The starting design is a 69-residue minibinder that lays two helices and an N-terminal loop against a mostly helical face of the pyrophosphatase PpaX from Bacillota.

Target sequence: MRTEAVLFDLDGTLVDSLPLIFRTYRLVFADMKIPWNNNDLARLVGLPLKDIGKFFAGKAASRFEELYQYYYHRDLDLFTRLYPGTIALLEQLKKRGVRLGIVTSKGKTGTSRTTLFTGLDCFMDVIITAHDVKKHKPDPEPLLNAIKFLGTQAADTIYVGDSKFDIITGQNAGSRTLGVTWGLGSREELASLRPDGMIDRWDELNNYL

Starting design: VRLEPGASSEERRRRAKMNEILRTTRFINRLKRAYDEAIRRGASPDSPEARLLAKRISNASKALAETKA

All structures and effects on binding described here are computed rather than measured. The binder's loop rests on target Leu67 and Tyr70, its first helix runs from target Glu66 to Phe117, and its second helix covers the target stretch from Leu116 to Cys122. Each mutant is made from, and compared with, the working design, the best sequence up to that point.

When binder Arg56 is changed to Ile, contact with the target is predicted to weaken. From the second helix, the arginine hydrogen-bonds to the backbone of target Phe117 and lies against Gly119 and Cys122. The mutant cannot be placed reliably, perhaps because an isoleucine side chain cannot donate that bond.

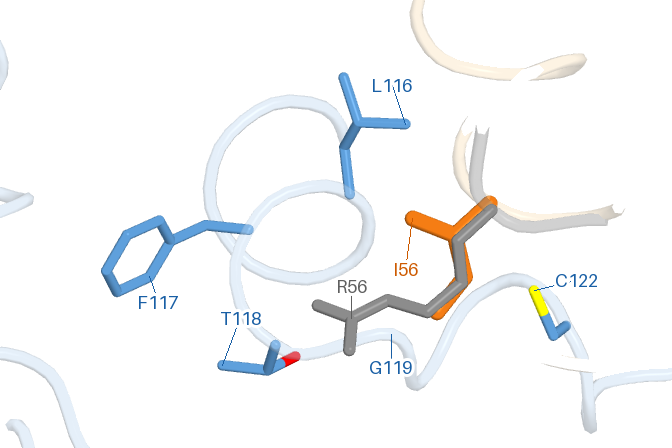
Arg56 to Ile, overlaid on the earlier pose near target Phe117, Gly119 and Cys122, with the old side chain gray, the new one orange and target residues blue. Dashes in these pictures mark polar contacts in a single prediction; a bond that most other predictions lack is treated as absent in the text.

With Arg23 to Leu in the first helix, predicted binding is weaker than for the working design. The arginine hydrogen-bonds to the backbone of target His73, although it sits near the like charge of target Arg113. Leucine yields no dependable pose, and a hydrophobic side chain may be ill suited to these polar surroundings.

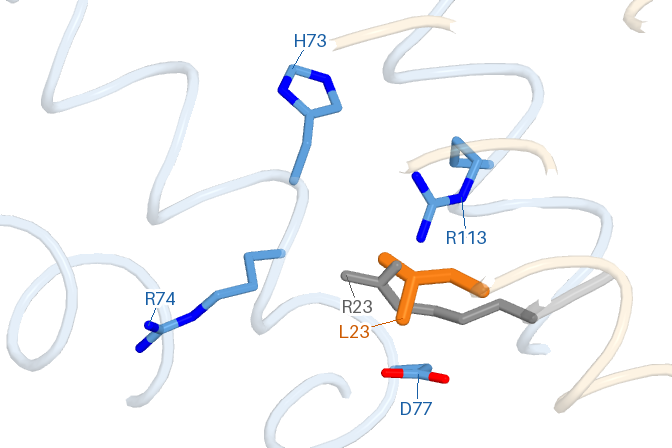
Arg23 to Leu, near target His73, Asp77 and Arg113.

The model suggests that Arg12 to Leu leaves affinity far higher than before. This first-helix position exchanges a salt bridge with target Glu66 for packing against Glu66 and Tyr70. Binder Ala7 and Ser9 gain hydrogen bonds to target Arg63 and Glu66, respectively, and binder Arg15 meets target Tyr70. Meanwhile, binder Val1 loses its bond to target Tyr70, and binder Leu3 leaves target Leu67. The shorter side chain plausibly lets the helix seat more snugly. This mutant becomes the working design.

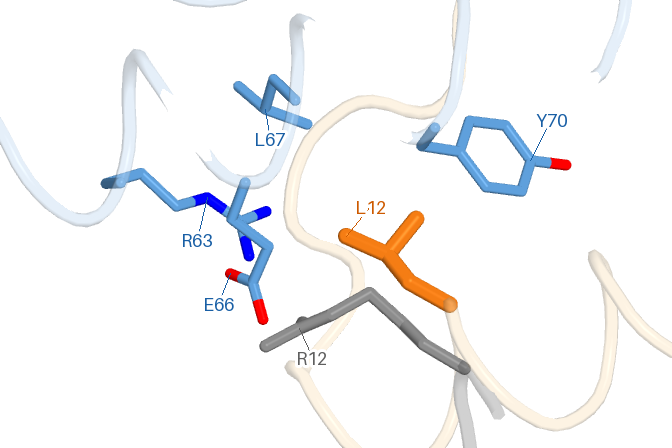
Arg12 to Leu, near target Arg63, Glu66 and Tyr70.

When Glu4 in the binder's loop becomes Phe, binding is expected to weaken. Glu4 hydrogen-bonds to target Tyr70, bonds through its backbone to Tyr71, lies against both rings and forms a salt bridge with Arg74. Phenylalanine retains only packing with Tyr70, apparently a poor return for that polar network.

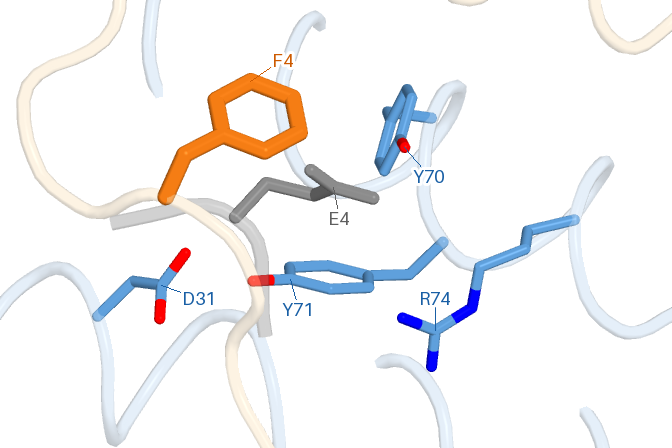
Glu4 to Phe, near target Tyr70, Tyr71 and Arg74.

With Ser8 to Gln in the same loop, modelled binding is weaker. Either residue only grazes target Arg63, but neighbouring binder Ala7 loses its backbone hydrogen bond to that arginine, suggesting an effect on loop shape.

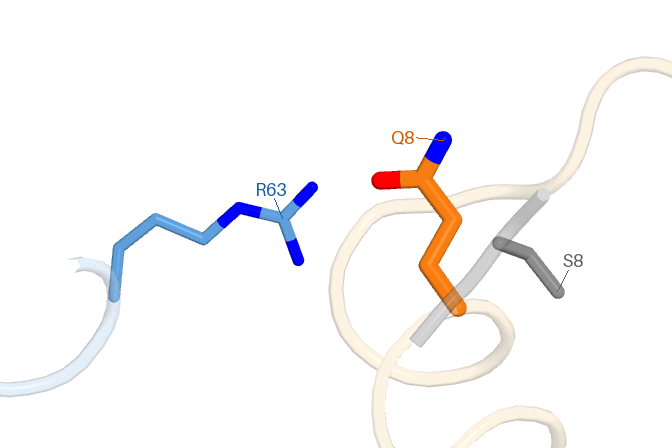
Ser8 to Gln, beside target Arg63.

The model suggests that Asn59 to Thr, in the second helix, leaves affinity far lower. Asparagine hydrogen-bonds to target Asp121, and the mutant has no well-defined placement. Threonine is also polar, but may be too short to reach the carboxylate.

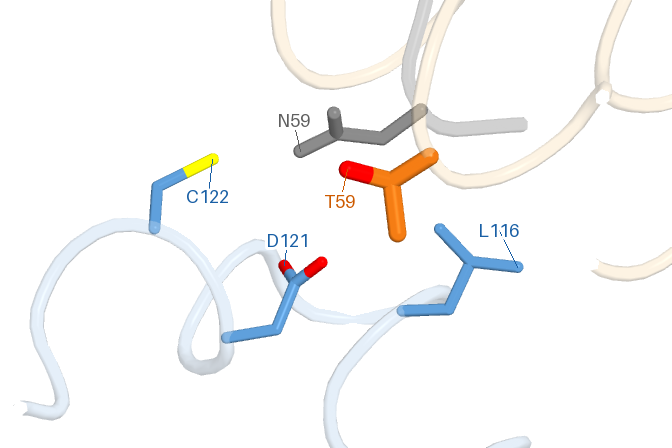
Asn59 to Thr, near target Asp121 and Cys122.

When the adjacent binder residue, Ala60, becomes Tyr, binding is predicted to weaken sharply. Alanine just brushes target Leu116, and there may be no room for a ring, although the mutant's pose is too uncertain to confirm this.

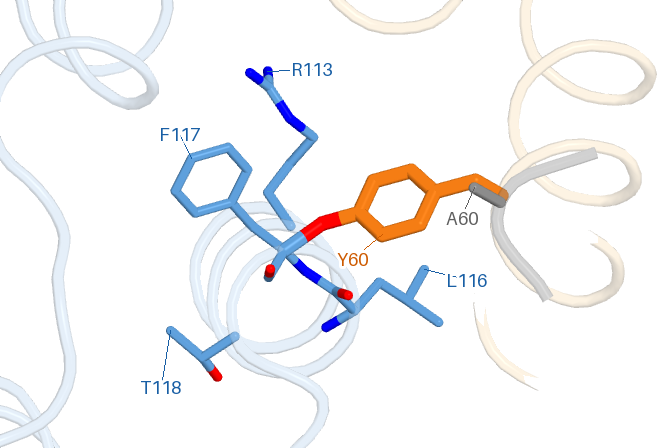
Ala60 to Tyr, near target Arg113, Leu116 and Phe117.

With Leu52 to Phe in the second helix, computed binding is weaker. The ring keeps leucine's contact with target Cys122 and adds Phe123, while binder Ala60 settles against target Leu116. These added contacts do not explain the decline.

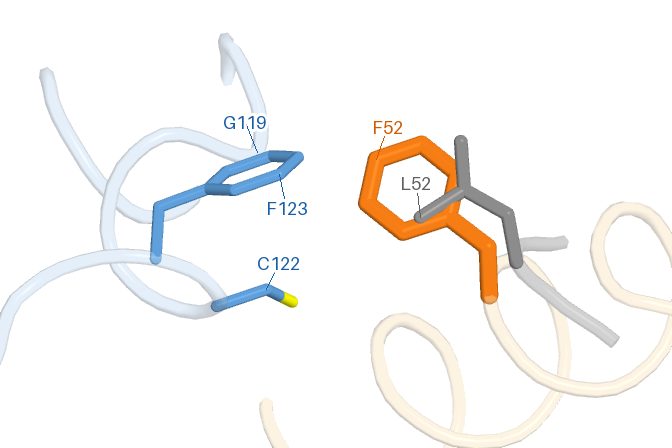
Leu52 to Phe, near target Cys122 and Phe123.

The model suggests that Ser9 to Tyr lowers affinity greatly. Serine, at the start of the first helix, hydrogen-bonds to target Glu66. Tyrosine gives no trustworthy complex, possibly because its bulky ring carries the hydroxyl too far out to make the same bond.

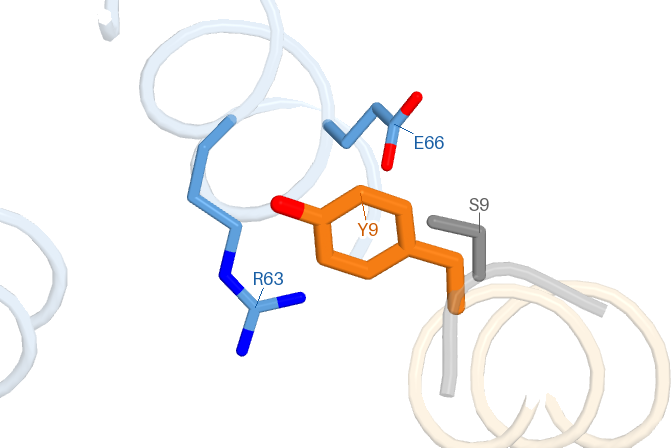
Ser9 to Tyr, near target Arg63 and Glu66.

When Phe27 in the first helix becomes Leu, binding is predicted to strengthen greatly. Both side chains rest on target Leu116 and Phe117, but binder Arg26 now forms a salt bridge with target Asp77, and binder Leu52 reaches target Phe123. The smaller hydrophobic residue may let both helices fit better. The mutation joins Leu12 in the working design.

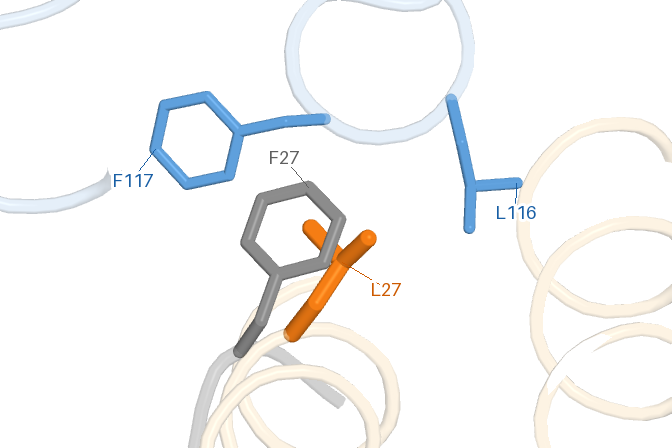
Phe27 to Leu, beside target Leu116 and Phe117.

With Arg2 to Asn in the binder's loop, predicted binding is about the same. Arginine lies against target Leu27 and Ala30, hydrogen-bonds to the Ala30 backbone and pairs with Asp31. Asparagine merely skims target Leu27 and Arg74, so those interactions appear dispensable. The mutation is not retained.

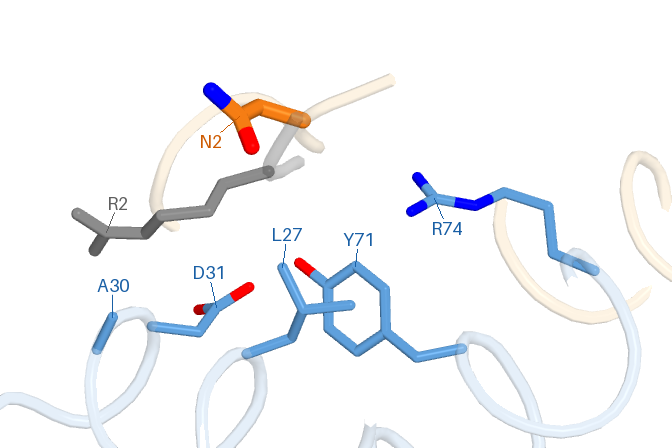
Arg2 to Asn, near target Leu27, Ala30, Asp31 and Arg74.

The model suggests that Ala16 to Arg, in the first helix, leaves affinity where it was. Alanine scarcely reaches target Tyr70, whereas arginine stretches along Gln69, Tyr70 and His73. Binder Arg23 also gains contact with target Leu78 and Phe117, but binder Arg26 loses its salt bridge to target Asp77. The changes may cancel, and Ala16 stays.

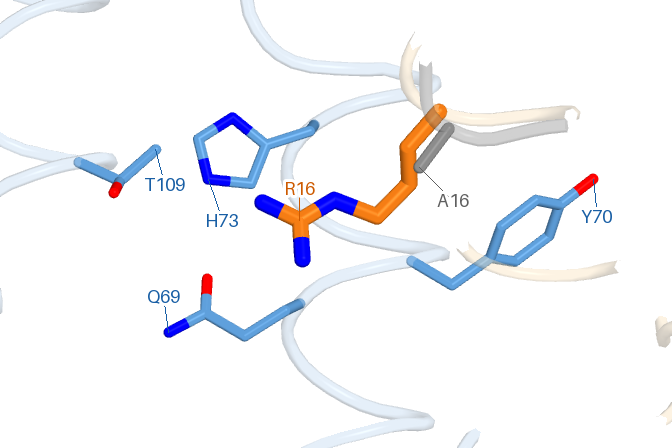
Ala16 to Arg, near target Gln69, Tyr70 and His73.

When binder Arg2 becomes Met, binding is expected to persist essentially unchanged. Methionine lies against target Ala30 and Asp31 without arginine's hydrogen bond or salt bridge, again implying that charge matters little here. The working design keeps Arg2.

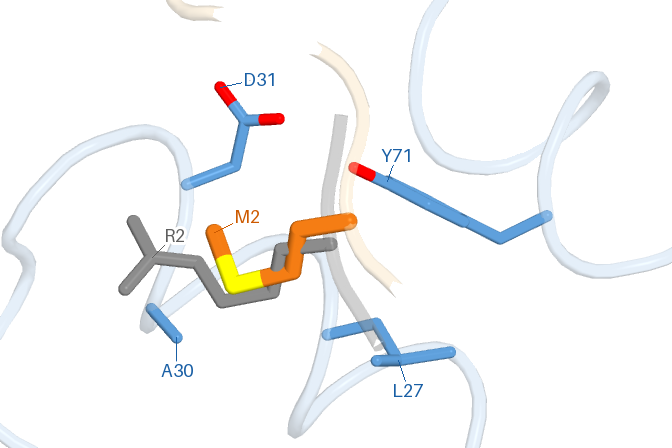
Arg2 to Met, near target Ala30 and Asp31.

With binder Arg23 changed to Tyr, modelled binding is weaker. Arginine bonds to the backbone of target His73 and contacts Leu76 and Asp77; tyrosine bonds to the Arg74 backbone and contacts Arg74, Asp77 and Arg113. Binder Arg56 gains a bond to the backbone of target Leu116, but binder Glu20 and Arg26 lose their salt bridges to target Arg113 and Asp77, and binder Leu52 leaves target Phe123. The ring seems to fit at its neighbours' expense.

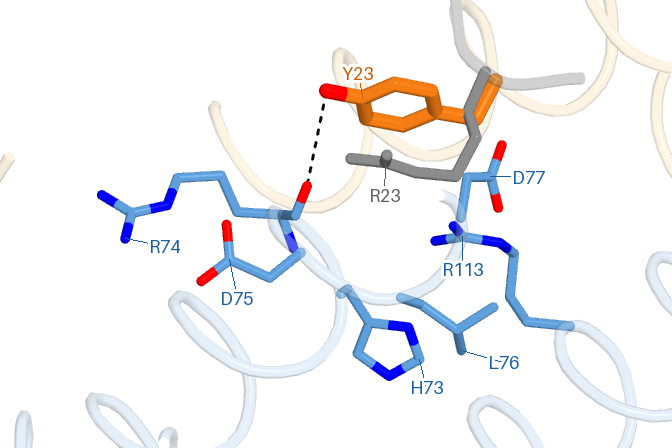
Arg23 to Tyr, near target Arg74, Asp77 and Arg113.

The model suggests that binder Ser9 to Ala leaves affinity lower. Alanine only brushes target Arg63 and Glu66, and a new hydrogen bond from binder Thr24 to target Arg113 does not compensate. Together with the tyrosine mutant at position 9, this points to the value of serine's bond to Glu66.

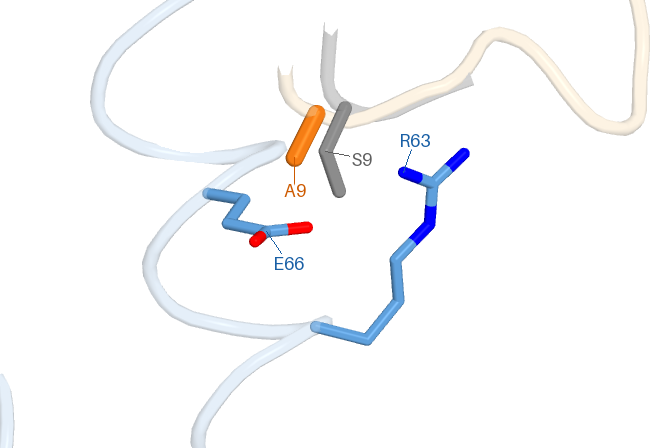
Ser9 to Ala, near target Arg63 and Glu66.

When binder Arg23 becomes Gly, binding is predicted to strengthen. Glycine gives up the bond to target His73 and hardly meets Asp77 or Arg113. Binder Val1 regains its backbone bond to target Tyr70, and binder Arg13 packs and pairs with target Glu66. Lost are the salt bridge from binder Glu20 to target Arg113 and the packing of binder Leu12 and Leu52 on target Tyr70 and Phe123. Since leucine and tyrosine both fare worse than arginine, the benefit probably comes from shedding bulk rather than simply charge. The mutation is carried forward.

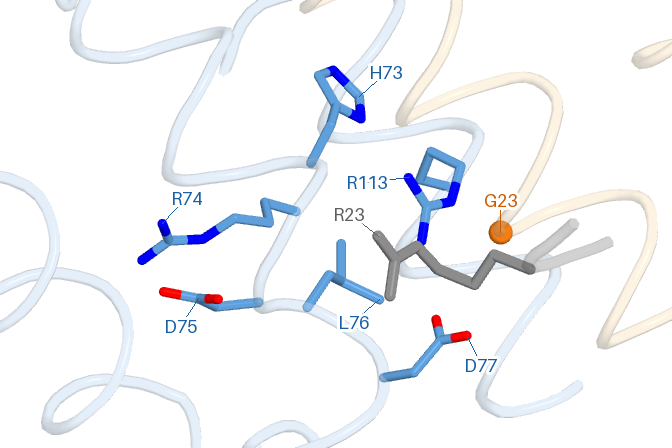
Arg23 to Gly, near target His73, Asp77 and Arg113.

With Leu3 to Phe in the binder's loop, computed binding is about the same. Phenylalanine keeps leucine's contacts with target Tyr70 and Tyr71, adding Leu67 and a backbone hydrogen bond to Tyr71. Binder Val1 loses its bond to target Tyr70, perhaps offsetting the gain, and Leu3 stays.

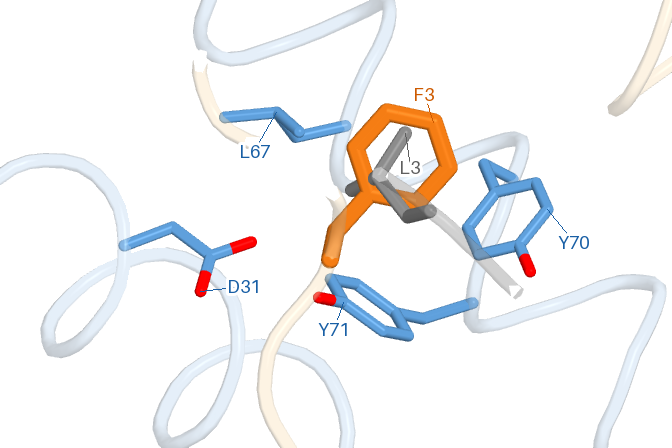
Leu3 to Phe, near target Leu67, Tyr70 and Tyr71.

The best design overall combines Arg12 to Leu, Phe27 to Leu and Arg23 to Gly. It has a confidently modelled interface and is predicted to bind far better than the starting design.

Final design: VRLEPGASSEELRRRAKMNEILGTTRLINRLKRAYDEAIRRGASPDSPEARLLAKRISNASKALAETKA

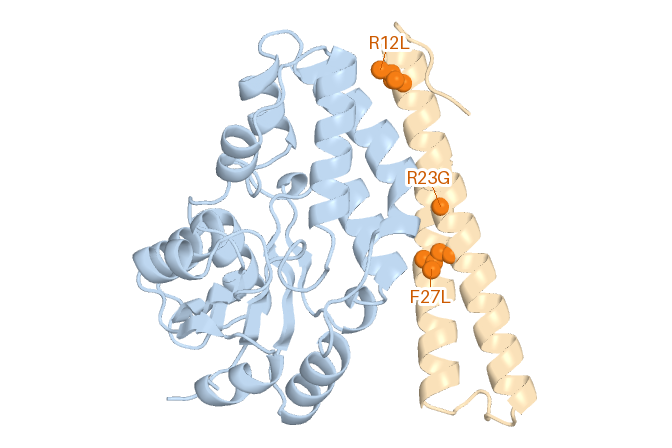
The final complex, with the target pale blue, the binder pale orange and the side chains that differ from the start as orange spheres.

Against this face of PpaX, the predictions favor moderately sized hydrophobic side chains flanked by well-placed polar ones. Leucine suits binder position 12, against target Glu66 and Leu67, and position 27, against target Leu116 and Phe117, while glycine is the best residue tried at position 23. The polar residues to preserve are binder Ser9 for target Glu66, binder Asn59 for target Asp121 and binder Arg56 for the target backbone at Leu116 and Phe117; glutamate is also preferred to phenylalanine at binder position 4. Binder positions 2, 3 and 16 tolerate the substitutions tried without benefit. The predictions disfavor glutamine at binder position 8, leucine at 23, and aromatic rings at 4, 9, 23, 27, 52 and 60, even where a ring adds contacts.